Designing a minibinder for a Rhizoctonia solani lectin domain

The starting design is a helical minibinder of 77 residues, set against a ricin B lectin domain-containing protein from Rhizoctonia solani.

Target sequence: MQPQSVAHGPEEGVYYLRSVIPNRNMGVGGMYATRGKFGEQIQTAALVPSTFDDRDWKIVRAGNDTFYIENAQKYPPGVQLTGFHNTASKDDTPVLLDQPKEFTILPVGGGAAFAEDVYIIRPHSSDGQNGMDICVGVEERGIVIKTVPVGAPLEARPAWYFSRRHDLEDTS

Starting binder sequence: MNEELIYYLKRIKQIAIDDKVSQELIDYIDEIIEEAKYESPETLYEKALDKKDEFMTSGDIESMEDLLDHLAYYRDQ

Backbone model:
């Protein structure tokens, strides 16, 4: 299905975000974006009870084609909203749990081996200079900004499956 | 003890449903949930591991990995 009236990106909602490239290695289970403490690098972890409540992310439209990826945990009024935060848009920059920044979330192209719910997450202020693209990926278990060639095949592109969690979405 | 495992297996089932995996895998997760009432996590893990090759296509493999990760977690408790 193609969004005809919207430029690109997932519907707003609450999601688990599963890395689709690193989880093809032997002995590695699912790799979900999992929050830790404020100001620390966001990690990936397998879906298990000890991390179950730390992996829900709220996708909120920020601009016409940009999004915040917010910590979906509800906090009392006055508690600062946190989410994906990159201090710079260059290779190996850690993505921290901090004040949310804007990202572009683009579907993996049609005819790909992945389902429609697979996306590339790009820093909003990324520069695609010299045939390079900048995106959110994983190094070891930490979430980082990665640089890849613009024409890189899907197998080489850090991408994320957006698993919609309707049961975790706030209706009020 | 097995009550906690069953709770999380039901959550895994719902995630799989939302991820549009095969009905065959959904039915299998239901079998595991029912067996969890009287089988050890170790036995369930061994059964699921033996069954894994039947679900090695498309989105089924990811949900099968999540199932195995949960069973292994409780096996190792």
């Amino acid at each position: 299905m193609q969004p005809q009236s919207v430029a690109h990106g997932p519907e707003e909602g609450v999601y688990y975000l599963r890395s689709v490239i690193p989880n093809r290695n032997m002995g590695v289970g699912g790799m979900y974006a999992t929050r830790g403490k404020f100001g620390e690098q966001i990690q990936t972890a397998a879906l298990v009870p000890s991390t179950f409540d730390d992996r829900d992310w709220k996708i909120v439209r920020a601009g016409n084609d940009t999004f915040y990826i917010e910590n979906a945990q509800k906090y009392p009024p006055g508690v600062q909203l946190t989410g994906f935060h990159n201090t710079a848009s260059k290779d190996d920059t850690p993505v921290l749990l901090d004040q949310p920044k804007e990202f572009t979330i683009l579907p993996v192209g049609g005819g790909a081996a992945f389902a429609e719910d697979v996306y590339i997450i790009r820093p909003h202020s990324s520069d695609g200079q010299n045939g390079m693209d900048i995106c959110v990926g994983v190094e070891e278990r930490g979430i980082v900004i990665k640089t890849v060639p613009v024409g890189a095949p899907l197998e080489a592109r850090p991408a994320w499956y957006f698993s919609r969690r309707h049961d975790l979405e706030d209706t009020s | 003890m097995n009550e906690e495992l069953i709770y999380y297996l039901k959550r895994i089932k719902q995630i799989a449903i939302d991820d549009k995996v095969s009905q065959e895998l959904i039915d299998y997760i239901d079998e595991i949930i029912e067996e969890a009432k009287y089988e050890s996590p170790e036995t369930l893990y061994e059964k699921a591991l033996d069954k894994k090759d039947e679900f090695m296509t498309s989105g089924d493999i990811e949900s099968m990995e999540d199932l195995l990760d949960h069973l292994a977690y409780y096996r190792d408790q």

None of these binders has been made or assayed, so every structure and binding effect is a prediction.

The binder meets the target with helices 1 and 4. On helix 1, Y8, R11 and I12 cover a patch formed by target L47, P49 and F52, while binder I15, D18 and D19 face the region of target Y161, S163 and R165. Helix 4 runs from binder E62, beside target R18, to binder Y73 and Y74, on target P49. Each variant carries mutations in the binder and is compared with the reference, the best design so far, which is initially the starting design.

1. Problem: Binder Y73 rests on target V48 and P49. What does Y73V do? Solution: Predicted binding is greatly reduced, and the mutation is dropped. No reliable pose emerges, but valine is probably too short to cover this nonpolar loop as the ring does.

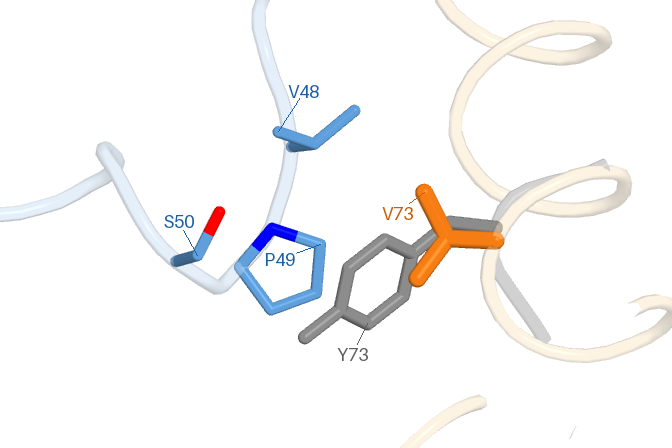
Y73V overlaid on the reference pose, with the old side chain gray, the new one orange, and target V48, P49 and S50 blue. The close-ups each come from a single predicted structure, whose polar contacts are dashed; only those that persist from model to model count as bonds in the text.

2. Problem: Binder R11 lies against target F52, and binder D18 forms a salt bridge with target R165, near the target's like-charged D167. How do R11F and D18Y fare together? Solution: They sharply reduce predicted binding and are discarded. The pose is uncertain. Tyrosine cannot keep the salt bridge, but either mutation could be responsible.

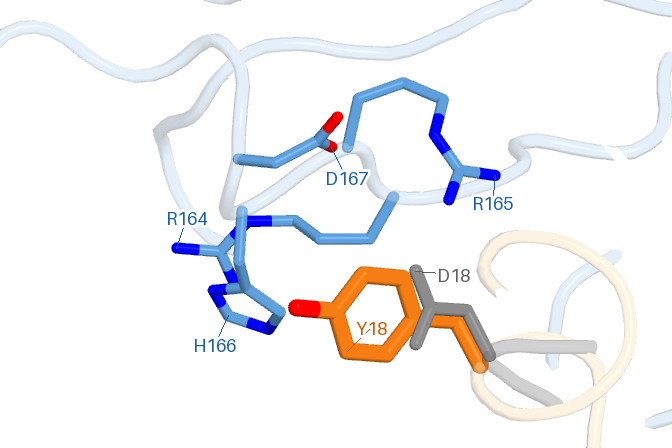
D18Y overlaid on the reference pose, near target R165 and D167.

3. Problem: Neither D50 nor S58 of the binder touches the target consistently. What follows from D50E with S58I? Solution: Predicted binding is reduced, so the reference stands. The variant cannot be placed reliably, and the contacts offer no explanation.

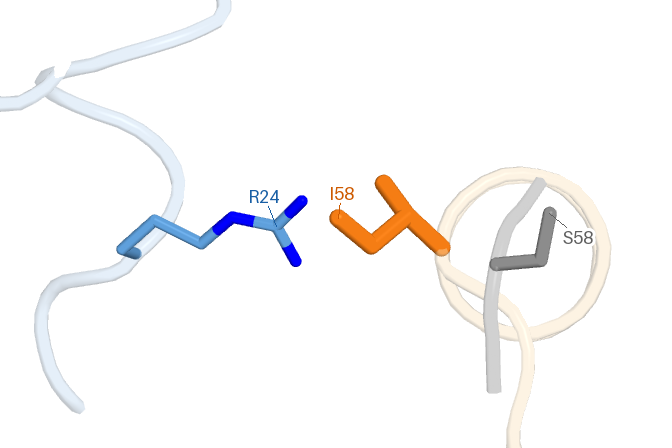
S58I overlaid on the reference pose, with target R24.

4. Problem: Binder E62 leans on target R18 and makes a backbone hydrogen bond to it. What is the effect of E62F? Solution: Predicted binding is greatly improved, making this the reference. The ring contacts target R18, V20 and Y161, and probably buries their nonpolar surfaces better than a charged glutamate can. Elsewhere, binder I15 reaches target F52, while binder H70 stops packing against target L47.

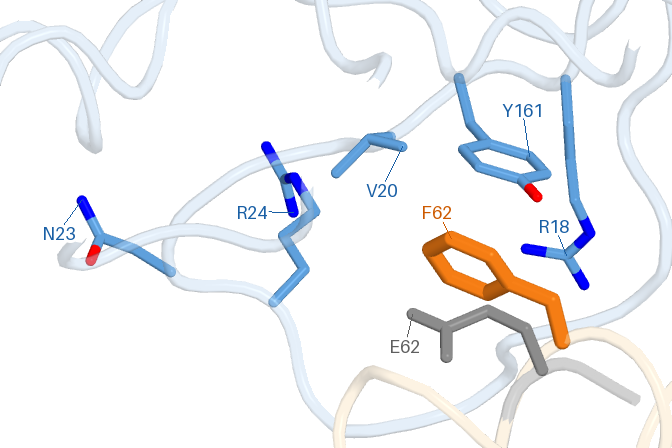
E62F among target R18, V20 and Y161.

5. Problem: Binder G59 has no lasting target contact. Binder H70 hydrogen-bonds to the backbone of target L47 and touches target V48, P49 and F52. What do G59P and H70L bring? Solution: The pair improves predicted binding and is carried forward. P59 only grazes target A115 and Y161, and L70 retains just target P49. Proline may steady the start of helix 4, or leucine may suit the nonpolar loop; their effects cannot be separated.

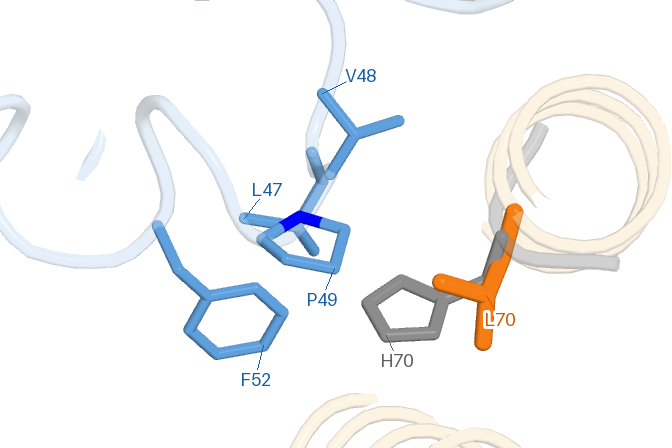
H70L beside target L47, V48, P49 and F52.

6. Problem: Binder Y8 touches target P49 and F52, binder D19 hydrogen-bonds to target Y161 and S163, and binder F62 covers target R18, V20 and Y161. What happens with Y8L, D19N and F62I? Solution: Predicted binding is greatly reduced, and none is kept. L8 holds the same partners, but N19 loses the hydrogen bond to target Y161 and I62 misses target V20. Binder L70 also leaves target P49, while binder E65 meets target M26. Losing either aromatic ring or the aspartate's charge could matter.

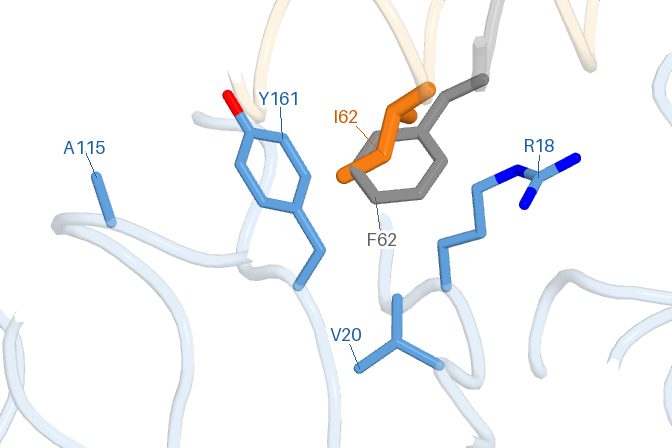
F62I with target R18, V20 and Y161.

7. Problem: Binder D19 and F62 both lie against target Y161. How does D19N with F62L compare, leaving binder Y8 intact? Solution: Again predicted binding is strongly reduced, and the reference stays. The hydrogen bond to target Y161 and the contact with target V20 disappear as before. Such a drop evidently does not require Y8L, though positions 19 and 62 remain confounded.

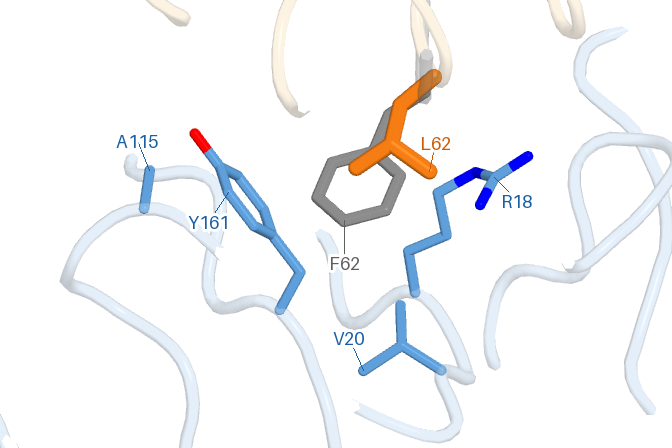
F62L with target R18, V20 and Y161.

8. Problem: In the current reference, binder R11 touches target F52 and pairs with target D53, binder S58 meets target A115, and binder I61 has no stable partner. What comes of R11K, S58I and I61Q? Solution: Predicted binding is improved, and all three enter the reference. K11 keeps target F52 without the salt bridge, I58 spans target F114 and A115, and Q61 reaches target R24. Binder P59 also settles onto target Y161. Broader packing may explain the gain, but no mutation earns sole credit, and S58I accompanies a loss in variant 3.

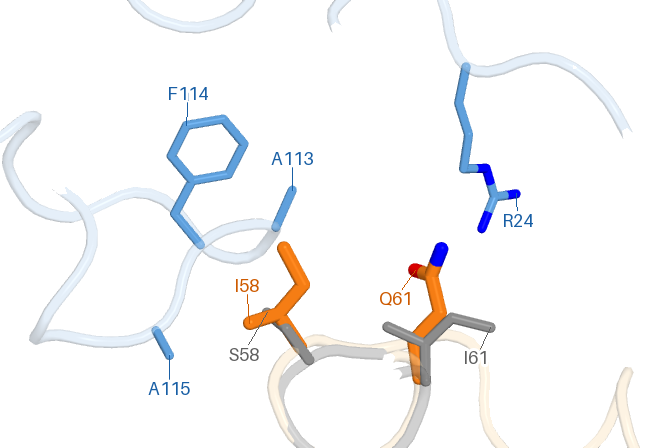
S58I and I61Q near target R24, F114 and A115.

9. Problem: Binder D66 forms a salt bridge with target R18, hydrogen-bonds to target Y32, and sits against target Y32 and L47. What does D66Q change? Solution: It reduces predicted binding and is set aside. Glutamine preserves the hydrogen bond and local packing, which points to the missing salt bridge as the likely cost. Binder I12 also loses target L47.

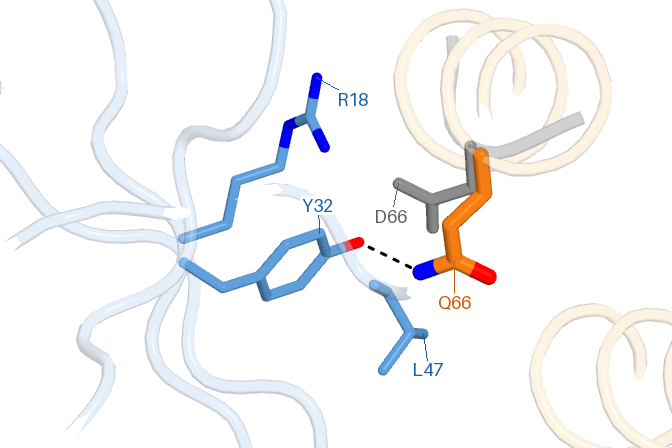
D66Q beside target R18, Y32 and L47.

10. Problem: Binder F62 lies across target R18, V20 and Y161. How does F62H fare? Solution: Predicted binding is essentially unchanged, and phenylalanine stays. Histidine keeps target R18 and Y161 but not V20, and binder D19 loses its hydrogen bond to target Y161. Variants 6 and 7 share these losses, so their drop may instead reflect a need for a flat ring at 62 or a charge at 19.

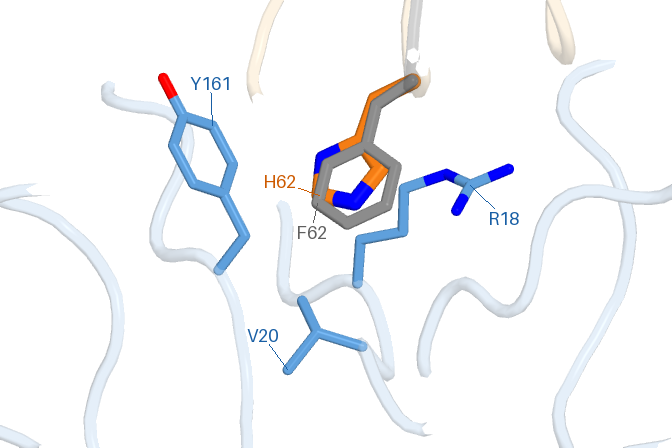
F62H with target R18, V20 and Y161.

11. Problem: Binder E65 also makes a salt bridge with target R18. What results from E65S? Solution: This leaves predicted binding about unchanged, and the reference keeps glutamate. Serine hydrogen-bonds to target R18, perhaps compensating for the lost charge pair, while binder I58 slips off target F114.

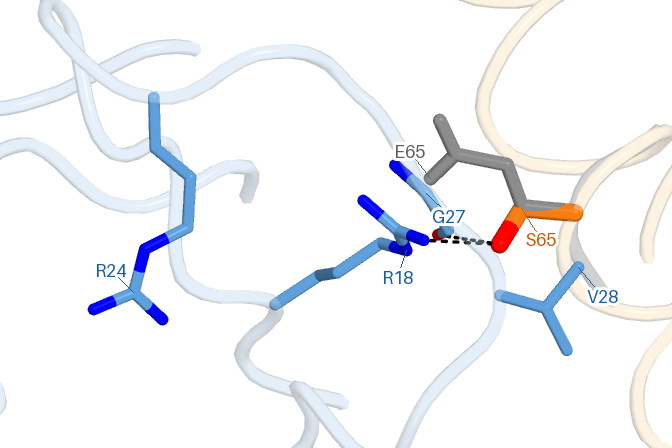
E65S near target R18, R24 and V28.

12. Problem: Binder D18 and D66 pair with target R165 and R18, respectively, and binder M56 brushes target R24. What do D18L, M56A and D66E do together? Solution: Predicted binding is greatly reduced, so all are dropped. L18 merely rests on target R165, A56 has no regular contact, and binder P59 leaves target Y161. E66 holds target Y32 and L47 but forms no salt bridge despite its charge, perhaps because it is too long. The lost charge pairs are plausible causes.

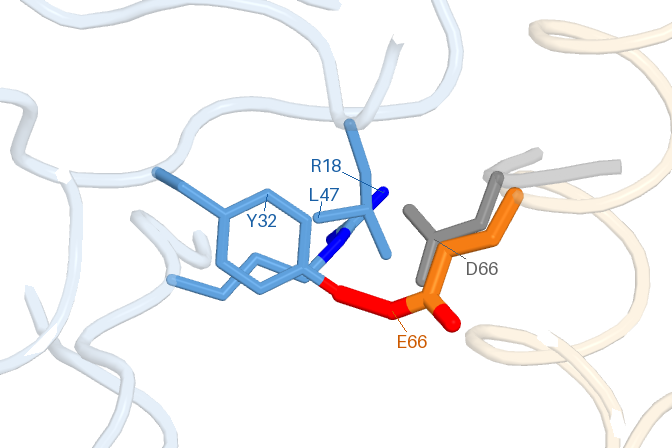
D66E beside target R18, Y32 and L47.

13. Problem: Binder I15 touches target Y16 and R165, and binder Q61 touches target R24. What is expected of I15D with Q61F? Solution: A large reduction in predicted binding leaves the reference in place. Binder D15 and D19 now form salt bridges with target R165, while binder D18 loses its own. F61 shifts to target M26, D15 misses target Y16, and binder P59 leaves target Y161. Crowded acids and lost packing may outweigh the new bridges.

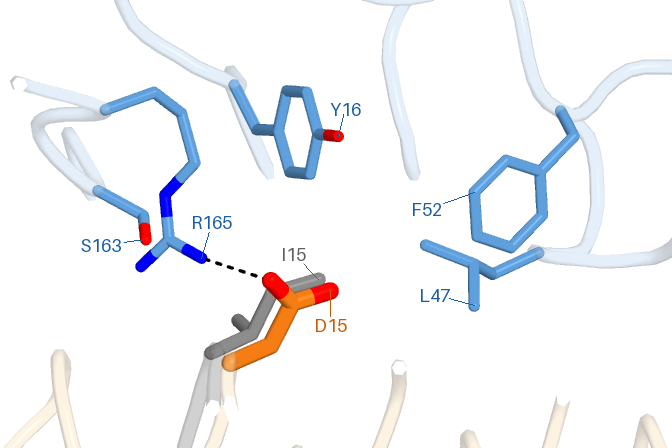
I15D among target Y16, F52 and R165.

14. Problem: Binder D19 hydrogen-bonds to target Y161 and S163, binder D66 engages target R18, Y32 and L47, and binder Y73 covers target V48 and P49. What follows from D19L, D66F and Y73M? Solution: Predicted binding is severely reduced, and the variant is discarded. Its pose is unreliable, but these nonpolar replacements cannot supply the aspartates' polar bonds, which probably contributes.

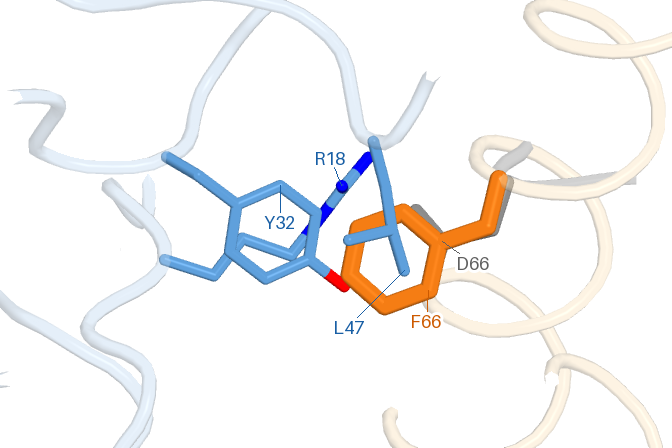
D66F overlaid on the reference pose, with target R18, Y32 and L47.

15. Problem: Binder D66 combines polar bonds to target R18 and Y32 with packing against target Y32 and L47. How does D66I compare? Solution: Predicted binding is reduced, and aspartate remains. Isoleucine keeps that packing without the polar bonds, and binder I12 and P59 lose target L47 and Y161, respectively. As with D66Q, the absent salt bridge is a likely cause.

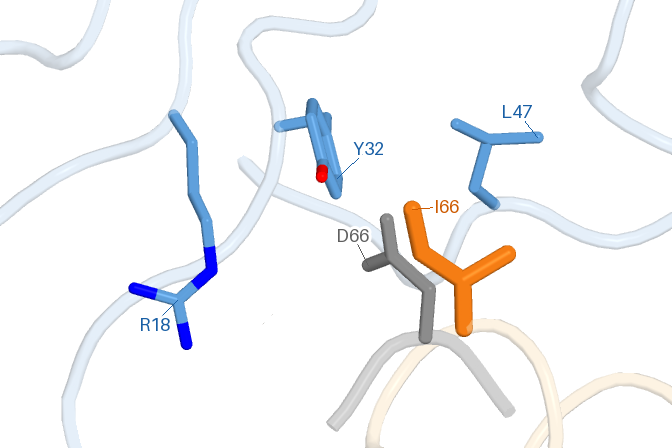
D66I beside target R18, Y32 and L47.

The best design is variant 8, which carries R11K, S58I, G59P, I61Q, E62F and H70L. Its interface is modelled with confidence, and its predicted binding is greatly improved over the start.

Final binder sequence: MNEELIYYLKKIKQIAIDDKVSQELIDYIDEIIEEAKYESPETLYEKALDKKDEFMTIPDQFSMEDLLDLLAYYRDQ

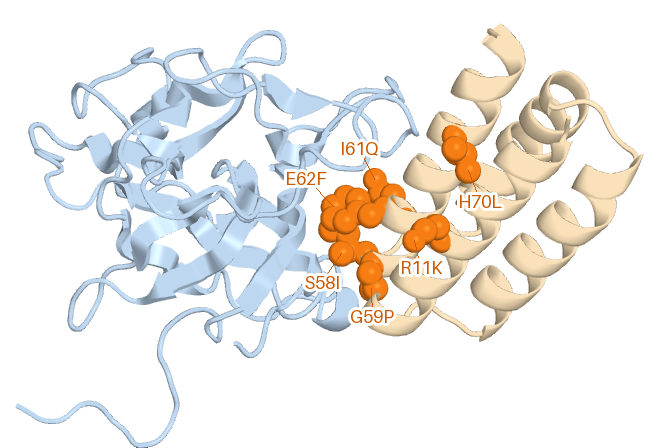
The final complex, with the target pale blue, the binder pale orange, and side chains that differ from the start as orange spheres.

The predictions favor a binder centered on target R18 and its neighbors. Binder position 62 suits a flat ring, phenylalanine or histidine, against target R18 and Y161. Binder position 66 suits aspartate, which links target R18 and Y32, while binder position 65 tolerates serine. At binder position 73, tyrosine covers target V48 and P49 and is much preferred to valine.

Less certainly, because these positions change only in combination, the predictions favor binder I15, D18 and D19 facing target Y16, R165, Y161 and S163, with binder I58, P59, Q61 and L70 packing around the center. They argue against lengthening or neutralizing binder D66 and, more tentatively, against aliphatic side chains at binder position 62 or another acid crowded beside target R165.